# Substitutions in a minibinder against a bacterial ABM domain-containing protein

The target is an ABM domain-containing protein from Bacteria.

Target sequence: MFVDLSFFELEEGMQPEFEQAFRVLIAAAREAEGCVSSELVRLDEAQRYVWVERWVSREAHNAFNERLFGELLPRLPDFERYARRLVERDGEGYVVI

Starting binder sequence: SKKLTPAEVQEKLKKGEEAVKIILQRAEKMVEKGFSPESVGGFLRFMAFHYKKFKRSIAQQAQ

Predicted structure:
Amino acid sequence: MFVDLSFFELEEGMQPEFEQAFRVLIAAAREAEGCVSSELVRLDEAQRYVWVERWVSREAHNAFNERLFGELLPRLPDFERYARRLVERDGEGYVVI
Amino acid sequence: SKKLTPAEVQEKLKKGEEAVKIILQRAEKMVEKGFSPESVGGFLRFMAFHYKKFKRSIAQQAQ
């Protein structure tokens, strides 16, 4: 099982809008071939989230990521304005235990 | 698994170019609406990160 972790930090007060917009991405991921699970976790740290993705393979995740960049992200309203990636916290890899 | 042909690679890259045009239009609108340099820069970094993953995925499928 392949796992991808994507971390976000938001502008203050944007949590409801972020969560609403992210429902579109979660729904798309859950319908994609090879998705095991897709969840947005609100962290105890204020304004911080992690997107936890579980896929049957890296290739299945990569196929969805192509669709995410090429189709979904460019067309989502409001998403681009209030969410930053915390890329230094990101990670991906295979489950070992 | 199945490798992409050169034609399939070019079709995917073309879709990526179309996405970049939309992203640039959105950045221009953020500037017009007076968004801070930090907000515009954050948006562009977010999109560049995903574009890098997009290109990496295509390269891996072409091997």
């Amino acid at each position: 099982m392949f796992v991808d972790l994507s971390f976000f930090e938001l502008e203050e007060g944007m949590q409801p809008e972020f969560e609403q917009a992210f429902r579109v991405l979660i729904a798309a991921a859950r319908e994609a071939e090879g998705c095991v699970s897709s969840e947005l976790v609100r962290l105890d740290e204020a304004q911080r989230y992690v997107w936890v993705e579980r896929w049957v393979s890296r290739e299945a995740h990569n196929a969805f990521n192509e669709r995410l960049f090429g189709e979904l992200l460019p067309r989502l309203p409001d998403f681009e304005r209030y969410a930053r990636r915390l890329v230094e916290r990101d990670g991906e890899g295979y489950v070992v235990i | 698994s199945k490798k992409l042909t050169p034609a399939e690679v070019q079709e995917k890259l073309k879709k990526g170019e179309e996405a970049v045009k939309i992203i640039l239009q959105r950045a221009e609108k953020m500037v017009e609406k007076g968004f801070s340099p930090e907000s515009v820069g954050g948006f562009l970094r977010f999109m560049a990160f995903h574009y890098k993953k997009f290109k990496r995925s295509i390269a891996q499928q072409a091997q």

All structures and binding effects described here are computed predictions, not experimental measurements.

## The binder's two helices

The first variant, F49M, scores level with the starting design, which remains the reference, the best design so far and the basis of the next variant. Phe49, in binder helix 2, rests against target strand residues Arg85 and Val87, whereas methionine only grazes these and Asp90. A hydrogen bond from binder Gln60 to target Asn62 also disappears, suggesting that neither it nor the ring's packing is essential here.

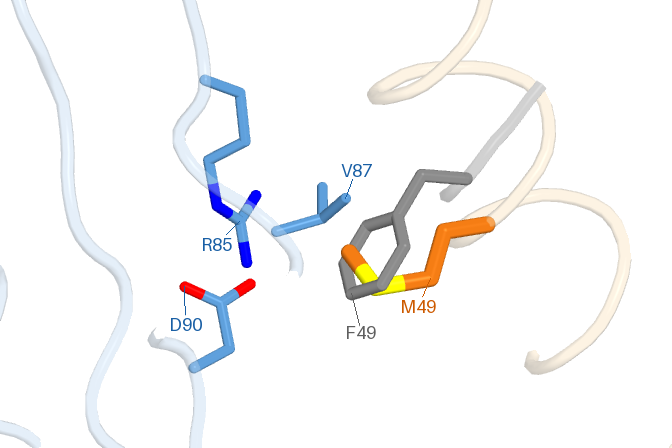
F49M beside target Arg85, Val87 and Asp90, with the old side chain in gray, the new one in orange and target residues in blue. Throughout, dashed lines are the polar contacts of just the one model drawn; only those that persist from model to model count as bonds in the text.

Combining R26E with F49Y gives a variant that is inferior by the score, and both substitutions are dropped. Arg26, in binder helix 1, donates hydrogen bonds to the backbone of target Pro74 and Leu76 and forms a salt bridge with Glu80. Glutamate can do neither, while tyrosine adds a hydroxyl to the ring facing target Arg85 and Val87. The charge reversal is a plausible cause, but the variant cannot be placed reliably on the target and the two effects are not separated.

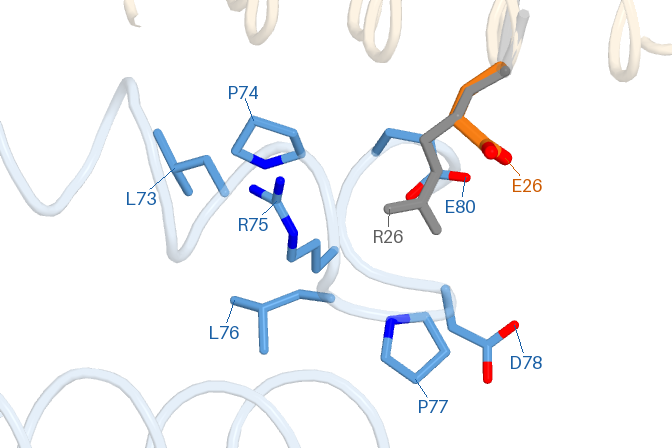
R26E, overlaid on the reference pose, with target residues Leu73 to Asp78 and Glu80.

G16F scores below the reference. Gly16 of binder helix 1 lies just within reach of target Phe69, and the modelled complex becomes uncertain once a ring is added there. The helix may approach the target too closely to accommodate a bulky side chain.

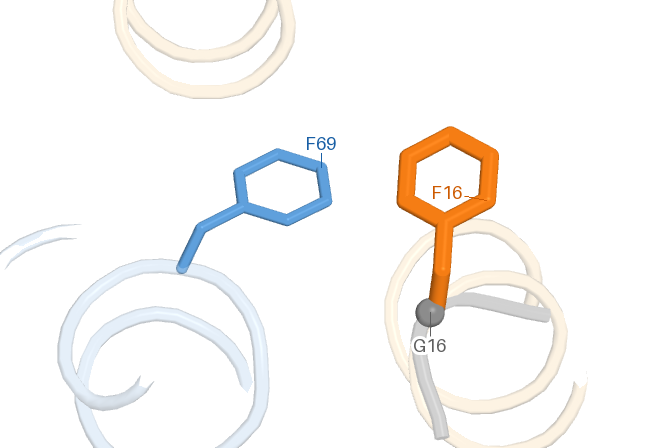
G16F next to target Phe69.

With K53T, the design is also inferior by the score. Lys53 of binder helix 2 pairs with the charge of target Asp4 and lies against Asn65. Short, neutral threonine cannot supply that salt bridge, a likely cost, although no dependable arrangement of the variant complex is available to confirm it.

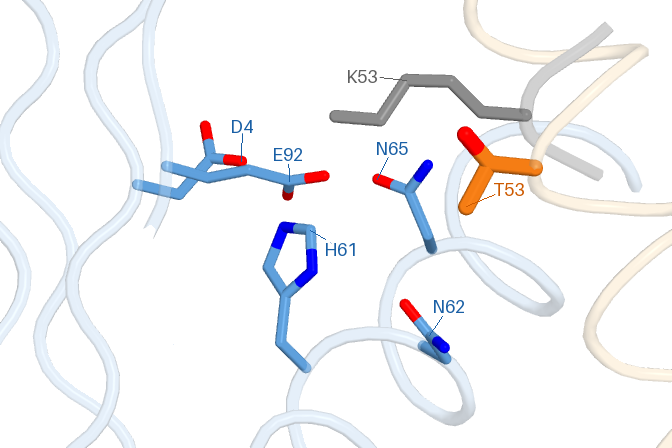
K53T with target Asp4, His61, Asn62, Asn65 and Glu92.

## Around target Phe69

The H50Y variant scores above the reference and replaces it. In binder helix 2, His50 contacts target Phe69 and Leu73; tyrosine keeps both and reaches Phe8 and Leu68 as well. The larger aromatic side chain probably fills this hydrophobic patch more completely. Neighbouring contacts shift too: binder Phe43 gains target Phe79, for example, while binder Phe35 loses target Arg81.

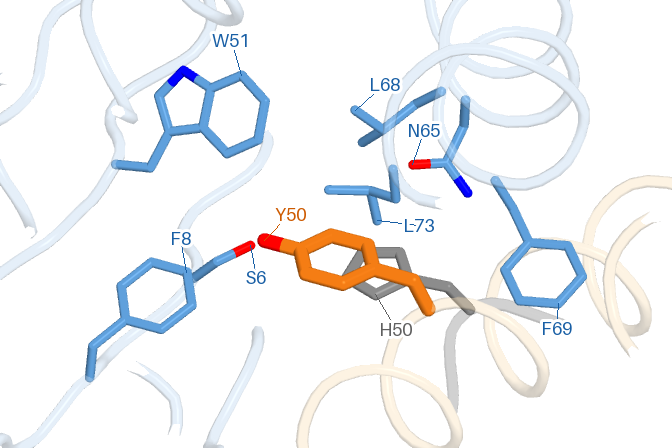
H50Y among target Phe8, Trp51, Leu68, Phe69 and Leu73.

On this background, K15V scores far below the reference. Lys15, in binder helix 1, has no persistent target partner, yet the valine variant has no well-defined position on the target. The contacts do not explain the drop.

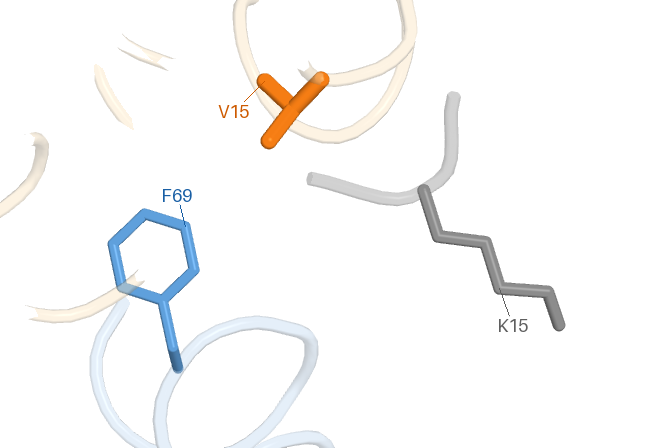
K15V, superimposed on the reference pose, with target Phe69.

Y50Q is inferior by the score, so tyrosine stays. Of the binder ring's partners, target Phe8, Leu68, Phe69 and Leu73, glutamine retains only Phe69. Binder Val20 and Ile23 also lose their respective contacts with target Phe69 and Pro74, though some packing is gained elsewhere. Together with the histidine comparison, this suggests that position 50 benefits from a broad aromatic surface more than from a smaller, more polar group.

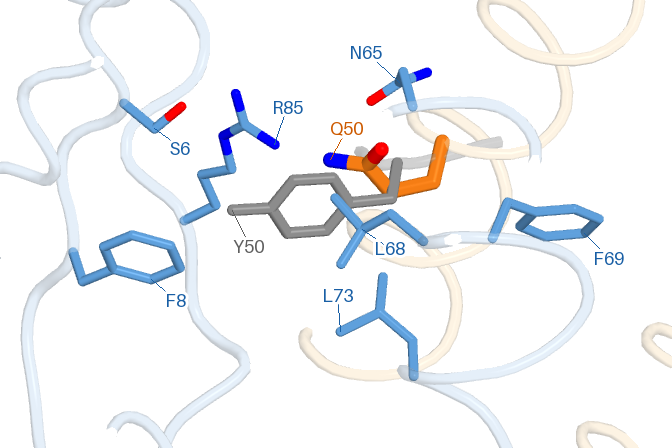
Y50Q with target Phe8, Leu68, Phe69, Leu73 and Arg85.

A19W produces a variant that scores far below the reference. The methyl group of Ala19, in binder helix 1, fits against target Phe69 and Gly70. With tryptophan there, no convincing complex is predicted. As at position 16, roughly a helical turn away, a large ring probably prevents close approach.

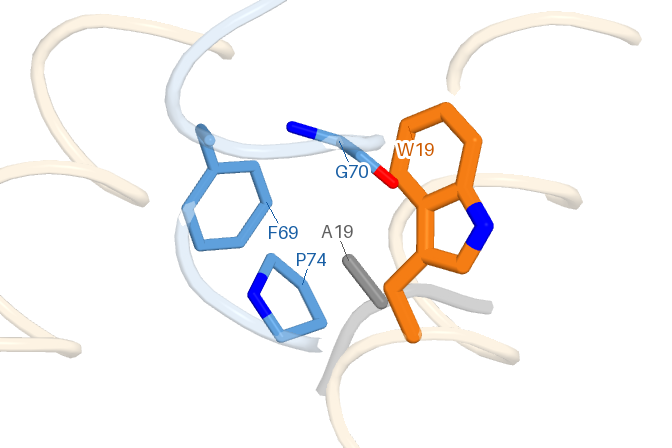
A19W beside target Phe69, Gly70 and Pro74.

## The periphery and the hydrophobic centre

E11A is superior by the score and is carried forward. Neither glutamate nor alanine at this binder helix 1 position makes lasting contact with the target, and elsewhere binder Phe43 and Met47 lose their packing against target Phe79. The contacts therefore do not account for the gain. Alanine's high helix propensity, or the removal of a negative charge from a binder facing an acidic target, might contribute.

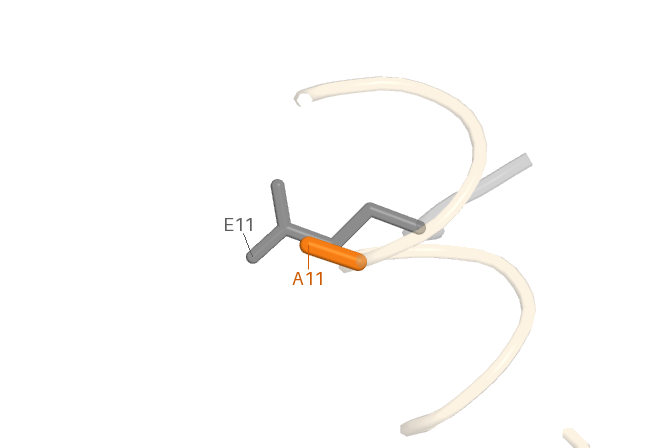
E11A on the binder, with no target residue near enough to be drawn.

The M47L variant is far inferior by the score. Met47 of binder helix 2 sits against target Leu73, whereas leucine contacts Phe69 instead. Binder Phe46 exchanges target Phe8 for Arg85, and binder Ile23 loses target Pro74, among other shifts. Although both side chains are hydrophobic, branched leucine may be unable to follow the path of flexible methionine, disturbing the surrounding fit.

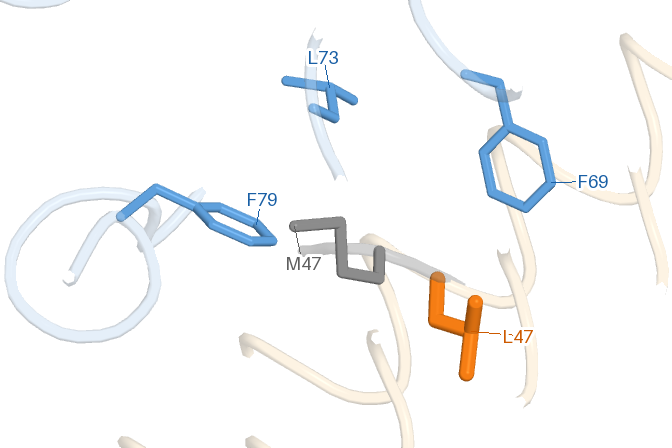
M47L with target Phe69, Leu73 and Phe79.

Q60M leaves the score essentially unchanged and is not retained. Near the end of binder helix 2, Gln60 hydrogen-bonds to target Asn62, while methionine merely brushes Arg58 and Asn62. This peripheral bond appears to contribute little, consistent with its loss in the F49M variant.

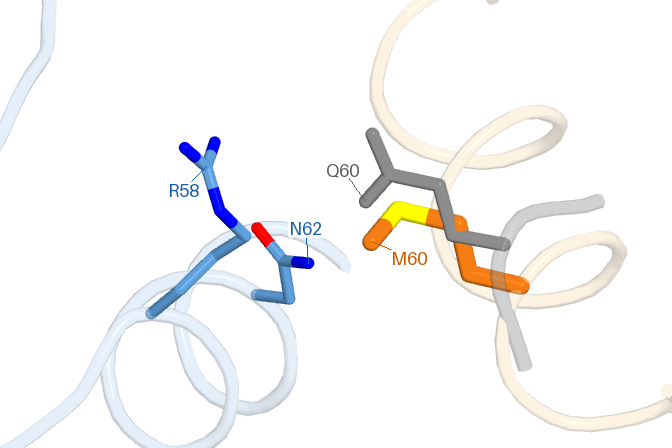
Q60M near target Arg58 and Asn62.

Introduced together, F35Y and K55L score above the reference, and both become part of it. In the binder's loop, Phe35 lightly touches target Glu80 and Arg81, and tyrosine extends this loose contact to Arg84. Position 55, in helix 2, has no stable target partner as either lysine or leucine. Binder Phe46 gains target Ala83 while some outlying contacts lapse. These small changes offer no clear explanation, and neither substitution can be credited alone.

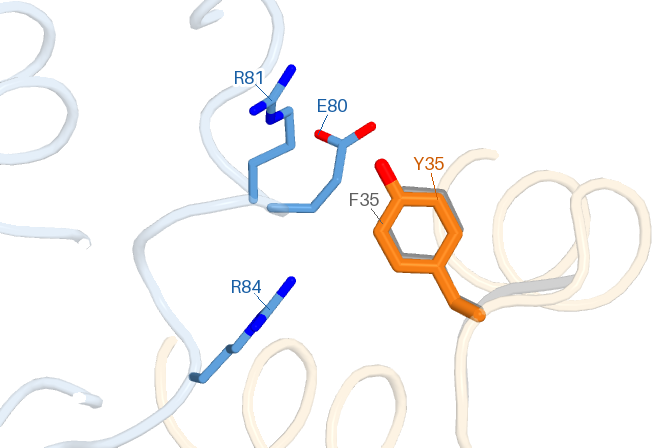
F35Y beside target Glu80, Arg81 and Arg84.

The pair F46R and Y51D is far inferior to the new reference by the score. In binder helix 2, Phe46 nestles among target Phe8, Leu73, Phe79 and Ala83, and Tyr51 leans on Phe69. With both rings replaced, the binder's placement is unresolved. Burying charged groups against nonpolar side chains is costly and probably underlies the result, though the share due to each substitution is unknown.

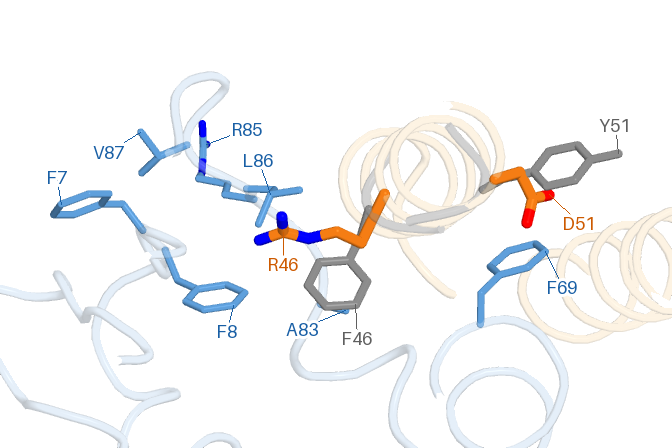
F46R and Y51D, overlaid on the reference pose, with target residues including Phe8, Phe69, Ala83 and Arg85.

## Opposite the target's acidic residues

A variant carrying R26E and K53R scores below the reference. Binder Glu26 touches target Phe79 but gives up arginine's hydrogen bonds to the target loop and puts a negative charge near Glu80, which now pairs with binder Lys33. Binder Arg53 preserves the salt bridges that lysine makes with target Asp4 and Asp90 and adds contact with Asn65. Position 26 is thus the likelier source of the loss, although K53R is not tested alone.

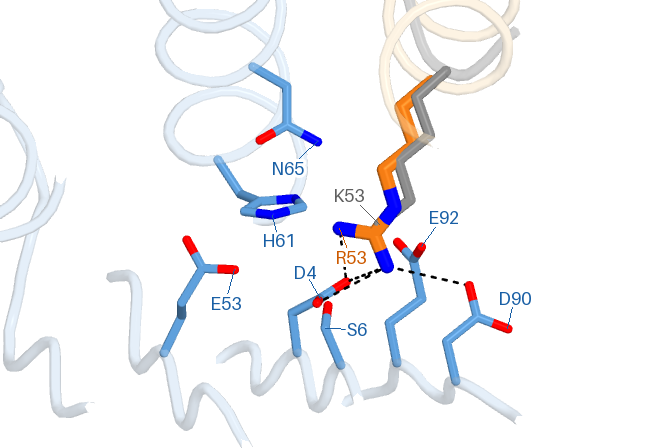
K53R with target Asp4, His61, Asn65, Asp90 and Glu92.

The single substitution R26V is likewise inferior by the score. Valine lies against target Phe79 and Glu80 but provides neither the backbone hydrogen bonds nor the salt bridge, and binder Ile23 loses contact with target Pro74. Because a neutral replacement also falls short, arginine's own interactions appear to matter, beyond any repulsion introduced by glutamate.

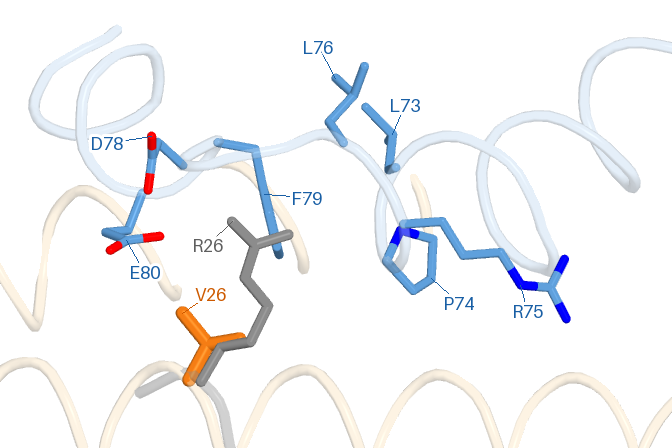
R26V alongside target Leu73 to Leu76 and Asp78 to Glu80.

K15V, made this time on the current reference, scores above it and is adopted. Here binder Lys15 forms a salt bridge with target Glu71, whereas valine packs against Gly70. Binder Arg26 gains a hydrogen bond to the backbone of target Leu73, and binder Phe46 and Phe49 gain target Arg85, while contacts with target Asp90 are lost. A subtle reseating of the binder may explain the advantage. The same substitution scores far below its reference before E11A, F35Y and K55L are present, so its effect appears to depend on the surrounding sequence.

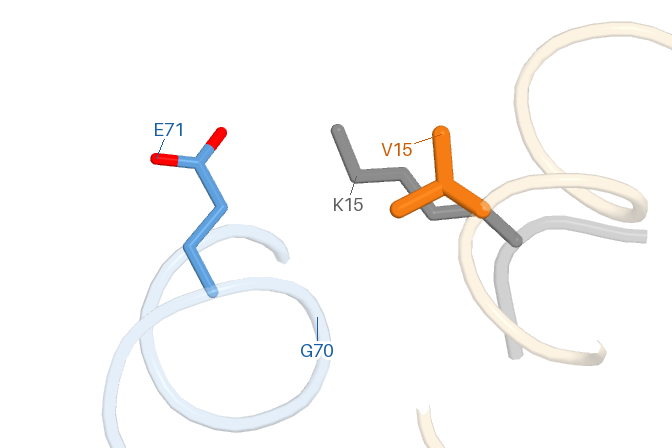
K15V next to target Gly70 and Glu71.

F43D scores far below the updated reference. The ring of Phe43, in binder helix 2, rests on target Glu80, and the aspartate variant yields no trustworthy model of the complex. Lost packing surface and repulsion between neighbouring carboxylates are both plausible causes.

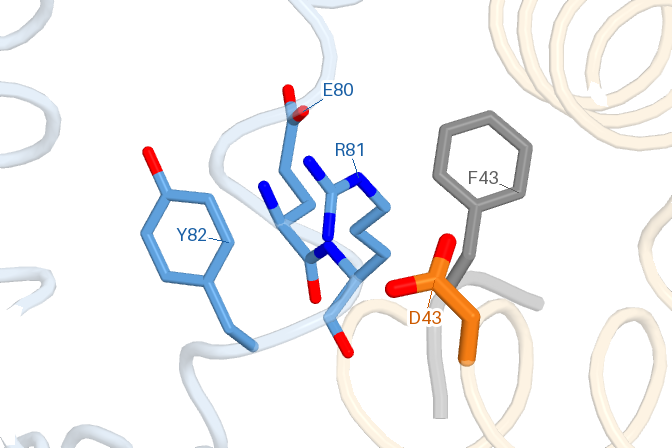
F43D, superimposed on the reference pose, with target Glu80, Arg81 and Tyr82.

Repeated in this background, K53T is far inferior by the score, and lysine is kept. Binder Lys53 now only skims target Asp4, His61 and Asn65, and threonine retains just a marginal contact with Asn65. Such light contacts do not explain the size of the drop. Longer-range attraction between lysine and the target's acidic residues would fit both results for this substitution.

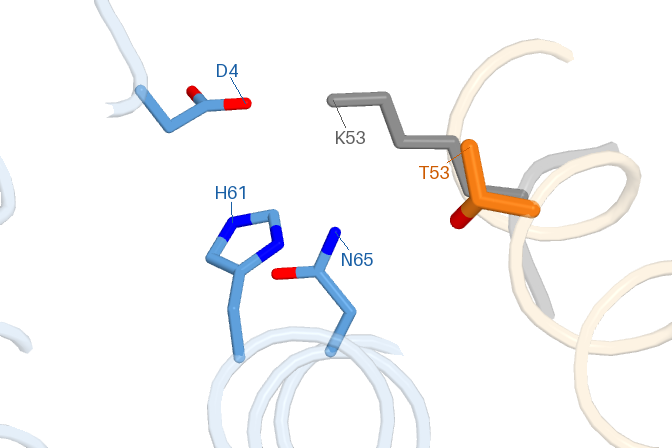
K53T with target Asp4, His61 and Asn65.

## The interface as a whole

The highest-ranked design carries E11A, K15V, F35Y, H50Y and K55L. It scores far above the starting design, and its interface is predicted with confidence.

Final binder sequence: SKKLTPAEVQAKLKVGEEAVKIILQRAEKMVEKGYSPESVGGFLRFMAFYYKKFLRSIAQQAQ

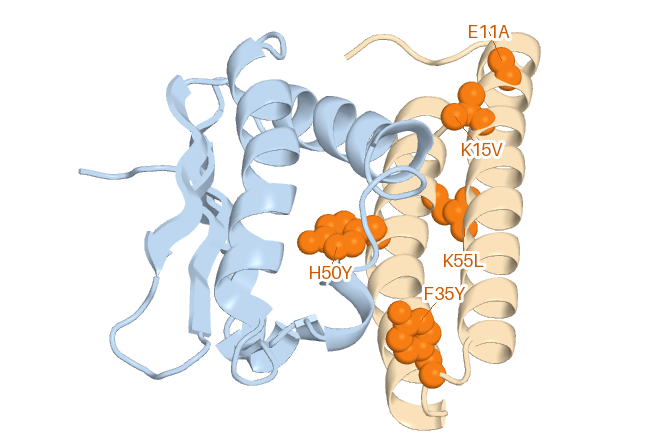
The final complex, with the target in pale blue, the binder in pale orange and side chains that differ from the start as orange spheres.

The predictions favor a binder that covers the target's hydrophobic patch of Phe8, Leu68, Phe69, Leu73 and Phe79 with well-fitted, largely nonpolar side chains. Binder Phe46, Met47, Tyr50 and Tyr51 form this centre, with tyrosine preferred to histidine or glutamine at position 50 and methionine to leucine at 47. Where binder helix 1 passes target Phe69 and Gly70, small residues are favored at positions 16 and 19.

Around this centre, the predictions favor arginine at binder position 26, where it engages the target loop's backbone along with Asp78 and Glu80, phenylalanine at 43, and a long, positively charged side chain at 53, near target Asp4. Binder positions 49 and 60 each tolerate methionine. Binder Ala11 and the Tyr35–Leu55 pair are favored without a clear structural reason, and Val15 only in the later background.

The changes expected to weaken binding, and so to be avoided, are bulky rings at binder positions 16 and 19, aspartate at 43, charges at 46 and 51 together, leucine at 47, threonine at 53 and the loss of Arg26.